Binder variants against Pleckstrin homology domain-containing family J member 1

The target is Pleckstrin homology domain-containing family J member 1 from Danio rerio.

Target sequence: MRFNEKELVFLSRQPTQRAAELGMRGPKKGDVVKKRFVKLIVNFLFYFRTDEDEPIGALLLEQCRVEREDLQVFSIVFLDEAERKYLFECDSQEQCAEWIDAIIKASYEFMRKNLVYYRTEIHRLTGKDPLEQYGISDETRFQVNSALPPLPPPPPPT

Starting binder: EFEEFAREIKEIFLYLLDFLNKDELKDKKYKKKFIKTFEQMFEQFKNTMFYTYAFYGNSDDPKLKKLGIDSYNIYKQAKEKIKELNQ

A model of the two together, with the target as the first chain:
């Protein structure tokens, strides 16, 4: 995904179905647990100083593993050469389990795997690969309204 | 990458909507399975389509802006089609 900083800040301010204050520790030696407001939006985990609407940063949930460290503690380990590890402290075992499940399902690899599954299923059901014509100009296949619509409403609560 | 992922989702949903509109499946049981698959895909990817517009709808890149707007319009069309199929 190629988002610039302006796009990421805008996205981070959108309502989300999963957000909470969590204890969070970064991957650097000497980092300590601090309270952060954490939002899960698509495959991003944004984190904020409490009561601020500009994010400190964002974790792209790609090439990472989620691990349970303790009853109320989980980590996200990135599988790059740095092996960056972020630690999160929840308020309950249930919240911890819910966050772990949500982050796994939001990962790019999980979403890509599901898309491949459905592409194959559609091919089986219809006799044609739904991406057979992919790469042909959008204008030649299907016209969509080019007017700029208002921003969509927030997603419904879960 | 997310841009390519979002384009693939858009293209698949365009295909699904076209296929449903043509009503090409004759077997009631097989058609029911296809509609269930369509509904499952919508539930899996509705947020991606919605947030693609949130990501790109104000982009300075006209290709990304179009992708965002198209994704939102496809989301609306899929949502409406599901409502129609459940009548």
């Amino acid at each position: 995904m190629r988002f610039n900083e302006k796009e990421l800040v805008f996205l981070s301010r959108q309502p989300t179905q999963r957000a909470a204050e969590l204890g969070m520790r970064g991957p650097k030696k000497g980092d300590v647990v601090k309270k952060r407001f954490v939002k899960l939006i698509v495959n991003f985990l944004f984190y904020f100083r409490t009561d601020e609407d500009e994010p400190i940063g964002a974790l792209l949930l790609e090439q990472c593993r989620v691990e349970r460290e303790d009853l109320q503690v989980f980590s996200i380990v990135f599988l790059d050469e740095a092996e960056r590890k972020y630690l999160f402290e929840c308020d309950s075992q249930e919240q911890c389990a819910e966050w772990i499940d949500a982050i796994i399902k939001a990962s790019y690899e999980f979403m890509r795997k599901n898309l491949v599954y459905y592409r194959t299923e559609i091919h089986r059901l219809t006799g044609k690969d739904p991406l057979e014509q992919y790469g042909i100009s959008d204008e030649t296949r299907f016209q969509v309204n080019s007017a700029l619509p208002p921003l969509p409403p927030p997603p419904p609560p879960t | 990458e997310f841009e390519e992922f979002a384009r693939e989702i858009k293209e698949i949903f365009l295909y699904l909507l076209d296929f449903l509109n043509k009503d090409e499946l004759k077997d009631k049981k097989y058609k029911k399975k296809f509609i269930k698959t369509f509904e499952q895909m919508f539930e899996q990817f509705k947020n991606t389509m919605f947030y693609t517009y949130a990501f790109y709808g104000n982009s300075d890149d006209p290709k990304l802006k179009k992708l965002g707007i198209d994704s939102y319009n496809i989301y609306k069309q899929a949502k409406e089609k599901i409502k129609e199929l459940n009548q």

The structures and outcomes here are computed rather than measured, with each effect judged by comparing predicted interfaces.

1. Q: Give a verdict on F5L with F45Y: tighter, looser, or the same predicted binding? A: Tighter, and this variant becomes the running best. In the binder's second helix, Tyr45 lies against target Leu115 and Tyr118 as Phe45 did, and adds hydrogen bonds to the target backbone at Met111 and Leu115. In the first helix, the smaller Leu5 still touches target Tyr108, Met111 and Arg112 but lets go of Leu115. The new hydroxyl may anchor the ring, although the two changes cannot be credited separately.

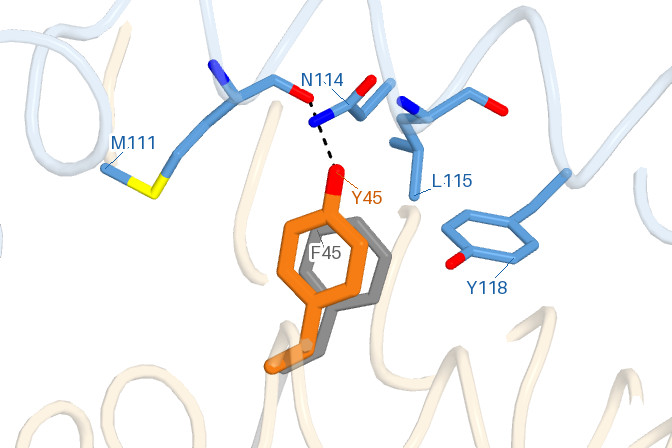
F45Y beside target Met111, Asn114, Leu115 and Tyr118, with the old side chain gray, the new one orange and target residues blue. Only one of the repeated predictions is pictured each time, with dashes for its possible hydrogen bonds; the text follows the consensus of the predictions, so the two can differ.

2. Q: Does the variant with Y15F and Y51F outperform the running best in predicted binding? A: Yes, and both changes are kept. In the binder's first helix, Phe15 loses a hydrogen bond to target Thr126 but stays against Ile122, Thr126, Lys128 and Pro130. In the second, Phe51 gives up a hydrogen bond to the backbone of target Pro15, retains Leu11, Ile41 and Val42, and gains Gln14 and Phe44. These largely nonpolar patches may suit plain rings, but either change could account for the gain.

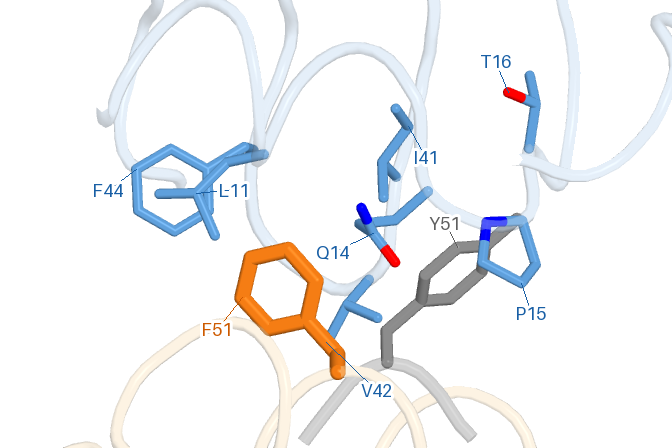
Y51F among target Leu11, Gln14, Pro15, Ile41, Val42 and Phe44.

3. Q: What consequence do F19N and F51Y have for binding? A: Predicted binding becomes weaker, so neither is kept. In the binder's first helix, Phe19 rests on target Thr126, which the small, polar Asn19 hardly reaches. Binder Tyr51 regains the hydrogen bond to target Pro15 but loses Phe44, and the whole binder shifts. Lost nonpolar contact is a plausible cause, at either position or both.

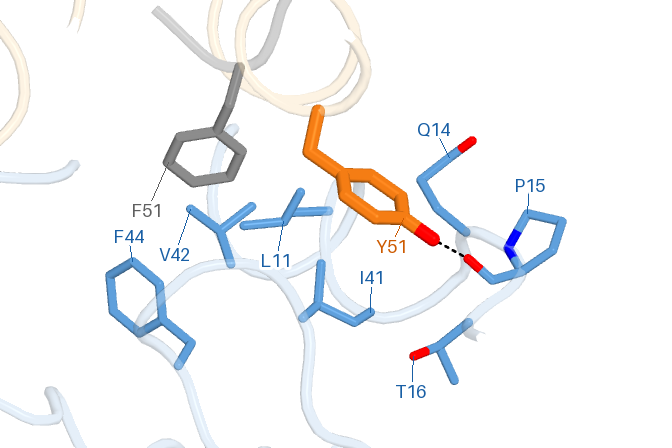
F51Y among target Leu11, Gln14, Pro15, Ile41, Val42 and Phe44.

4. Q: Is binding with E1G predicted to be tighter, looser, or the same? A: About the same, and the running best stands. Glu1, in the binder's opening loop, leans on target Tyr108 near the like-charged Glu62. Glycine removes that side chain and only grazes target Tyr108 and Arg112. Reduced repulsion may offset reduced contact.

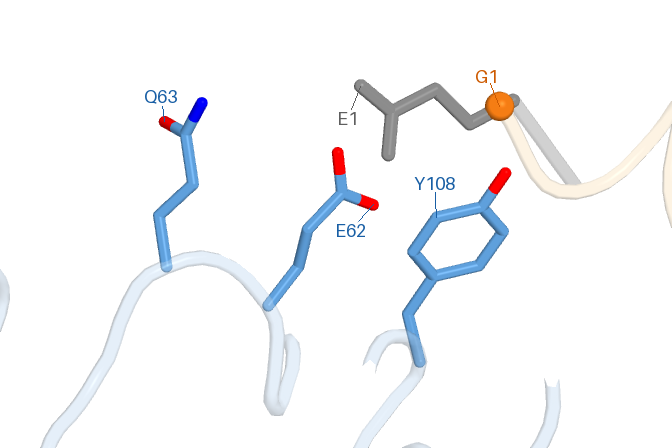
E1G near target Glu62, Gln63 and Tyr108.

5. Q: Does the variant with E1G and R7F outperform the running best? A: No, they are predicted to bind alike, and neither change is kept. Binder Gly1 again makes only faint contact. In the first helix, Phe7 keeps the contact of Arg7 with target Tyr134 and adds Ile136. However, binder Lys10 and Glu11 lose their salt bridges to target Asp138 and Arg141, so gains and losses may cancel.

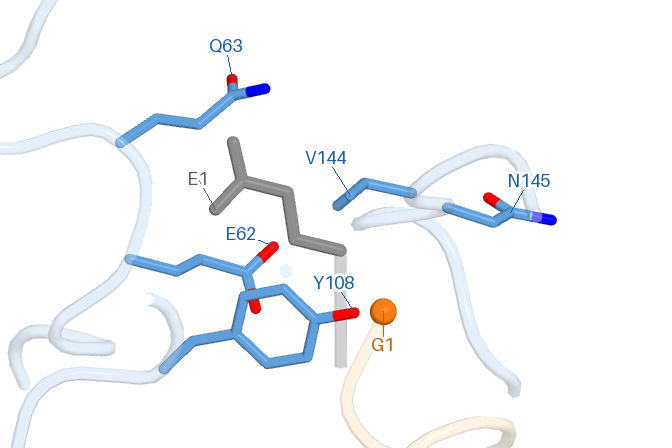
E1G with target Glu62, Tyr108, Val144 and Asn145.

6. Q: What does F55L do to binding? A: Predicted binding becomes slightly stronger, and the change joins the running best. In the binder's second helix, Leu55 holds on to target Phe3 and Leu11 while trading Phe44 for Met1. A smaller, more flexible nonpolar side chain may fit this hydrophobic patch a little more comfortably.

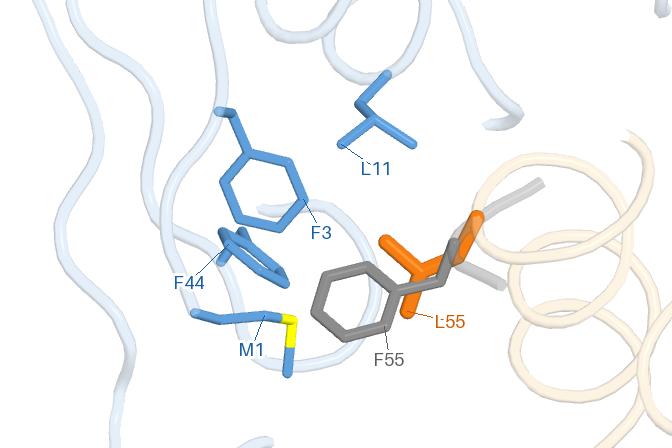
F55L beside target Met1, Phe3, Leu11 and Phe44.

7. Q: Give a verdict on E1G in this new running best: tighter, looser, or the same predicted binding? A: Probably looser, so binder Glu1 stays. Here its backbone forms a hydrogen bond to target Tyr108, whereas Gly1 merely brushes target Tyr108 and Glu62. A salt bridge from binder Glu24 to target Lys128 also disappears. The running best in steps 4 and 5 lacks that hydrogen bond, which might explain why glycine is tolerated there.

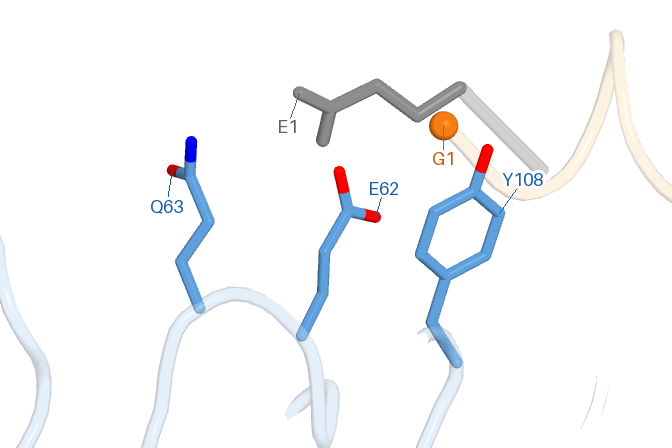
E1G beside target Glu62, Gln63 and Tyr108.

8. Q: Does the Q40E variant outperform the running best at binding? A: No, they perform alike in the prediction, and the change is dropped. In the binder's second helix, Gln40 and Glu40 both lie against target Tyr118. Their shapes are similar and the new charge finds no partner, which may be why it matters little.

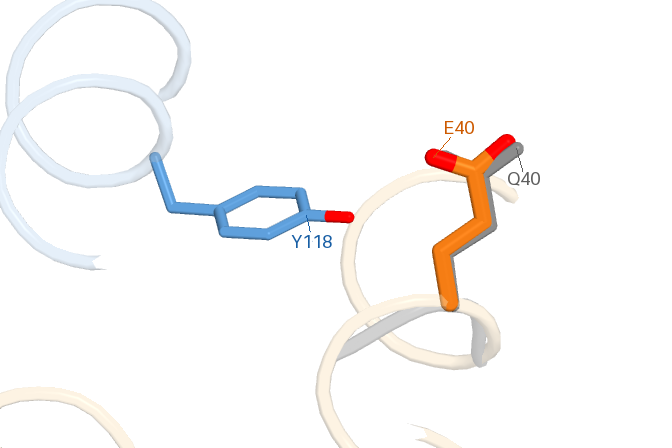
Q40E next to target Tyr118.

9. Q: What consequence do L14D and K33N have for binding? A: Essentially none is predicted, and neither is kept. In the binder's first helix, Leu14 has no lasting contact, while Asp14 forms a hydrogen bond to target Tyr134. In the second, Asn33 stays against target Leu125, reaches Pro157 and removes a positive charge near Arg124. These apparent gains may be offset by the lost salt bridge between binder Glu11 and target Arg141.

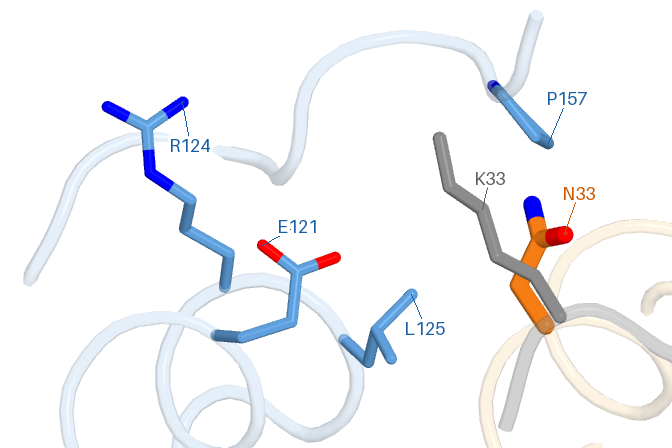
K33N with target Glu121, Arg124, Leu125 and Pro157.

10. Q: Give a verdict on Q44N: tighter, looser, or the same predicted binding? A: About the same, so Gln44 remains in the binder's second helix. It forms hydrogen bonds to target Asn114 and Tyr118 and also rests against the latter. The shorter asparagine retains only the bond to target Tyr118, suggesting that the extra reach is dispensable or compensated elsewhere.

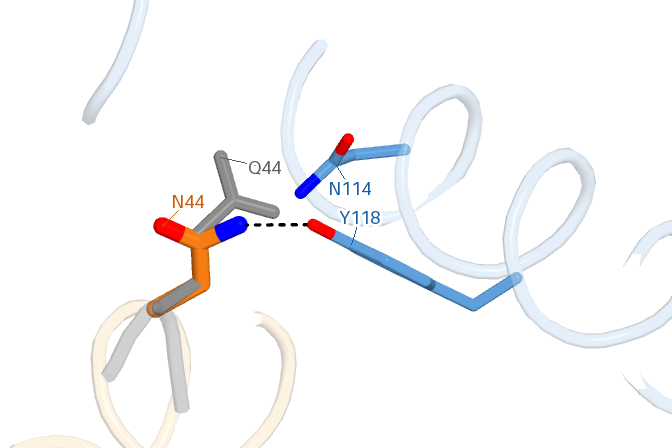
Q44N beside target Asn114 and Tyr118.

11. Q: Does the variant with F2V and Y72F outperform the running best? A: No, their modelled binding is alike, and both changes are set aside. In the binder's first helix, Phe2 only skims target Met1, Val42, Asn43 and Tyr108, while Val2 meets target Leu60. In the third helix, the ring at position 72 moves from target Pro154 to Pro153 on losing its hydroxyl. Both look like roughly even exchanges of nonpolar contact.

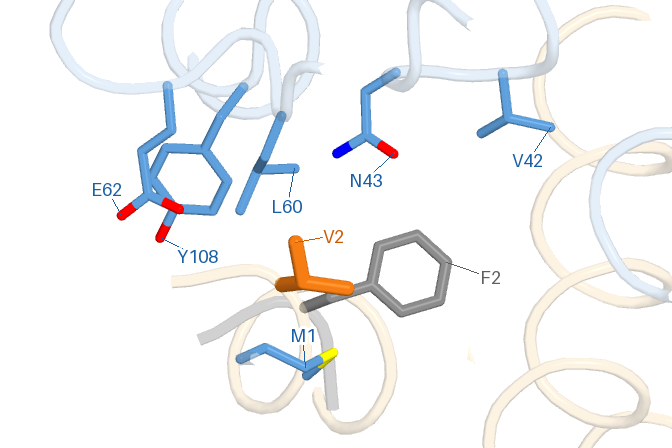
F2V with target Met1, Val42, Asn43, Leu60 and Tyr108.

12. Q: How does Q77K affect binding? A: Predicted binding is essentially unchanged, and the running best stands. Gln77, in the binder's third helix, has no stable partner on the target, whereas the long lysine chain reaches target Leu148. The contacts do not explain why this addition brings no benefit.

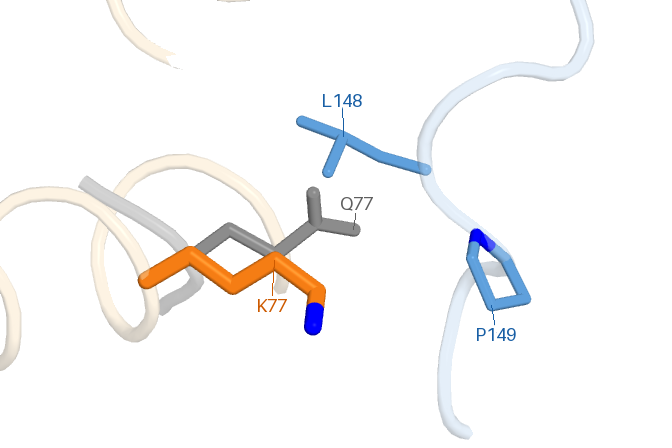
Q77K near target Leu148 and Pro149.

13. Q: With E11D and K66L, is predicted binding tighter, looser, or the same? A: About the same, and neither is carried forward. In the binder's first helix, Glu11 touches target Tyr134 and forms a salt bridge with Arg141. The shorter Asp11 instead touches target Gln133 and bonds to it through its own backbone. Binder Leu66 loses the faint contact of Lys66 with target Phe142. New contacts between the first helix and target Ile136 may make up for the salt bridge.

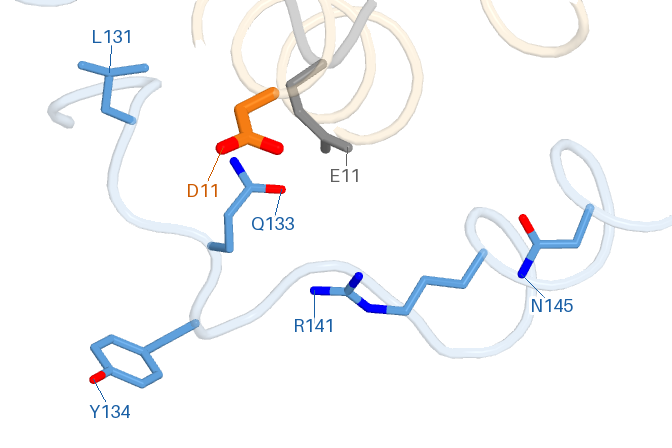
E11D with target Leu131, Gln133, Tyr134 and Arg141.

14. Q: Does the Q40K variant outperform the running best at binding? A: No, they are predicted to perform alike, so binder Gln40 stays. Lysine keeps only a glancing contact with target Tyr118, on which glutamine rests. Together with step 8, this suggests that the position tolerates either charge.

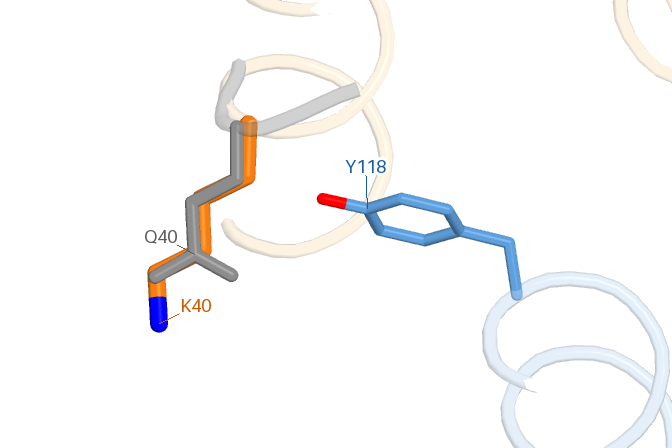
Q40K next to target Tyr118.

15. Q: What consequence does F50L have for binding? A: Predicted binding becomes stronger, and the change is kept. In the binder's second helix, Phe50 sits against target Pro15 and Pro154, while Leu50 scarcely meets target Gln14 and Pro15. Elsewhere, binder Leu14 gains contact with target Phe142. The local contacts do not explain the gain, though removing a bulky ring might let the surfaces settle together better.

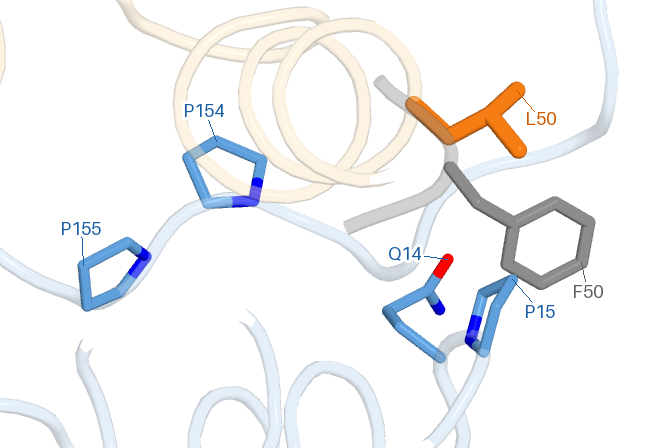
F50L with target Gln14, Pro15, Pro154 and Pro155.

The best design overall carries F5L, Y15F, F45Y, F50L, Y51F and F55L. It ranks far above the start in predicted binding, and its interface is modelled with confidence.

Final binder: EFEELAREIKEIFLFLLDFLNKDELKDKKYKKKFIKTFEQMFEQYKNTMLFTYALYGNSDDPKLKKLGIDSYNIYKQAKEKIKELNQ

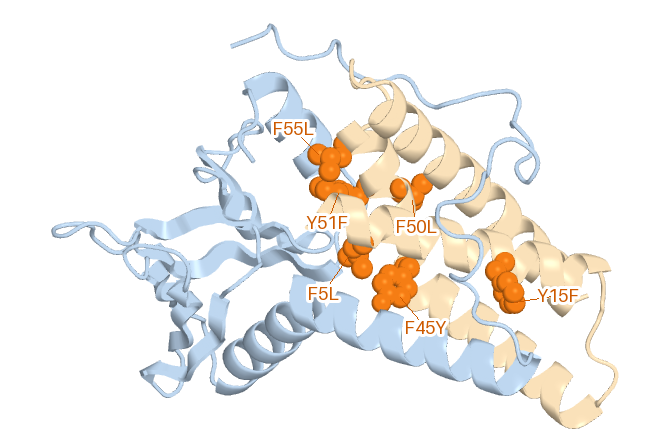
The final complex, with the target pale blue, the binder pale orange and side chains that differ from the start as orange spheres.

The predictions favor a binder that covers the target helix running from Tyr108 to Thr126, and the loop after it, with mostly nonpolar side chains. Binder Leu5, Ile9, Ile12, Phe15, Leu16, Phe19 and Phe34 supply these, while Tyr45 adds a ring whose hydroxyl bonds to the target backbone. Binder Glu8, Lys10, Glu11 and Glu24 form salt bridges with target Arg112, Asp138, Arg141 and Lys128, respectively, though some are lost without evident cost.

At the target patch around Phe3, Leu11, Ile41, Val42 and Phe44, the favored binder has Phe51, with leucine preferred over phenylalanine at nearby position 50 and, slightly, at 55. The choices at binder positions 5, 15, 45 and 51 rest on paired changes. The predictions argue against combining Asn19 with Tyr51 in the binder, and probably against Gly1 once Leu55 is present. They show little preference among the side chains tried at binder positions 40, 44 and 77, and an added contact alone is no assurance of better predicted binding.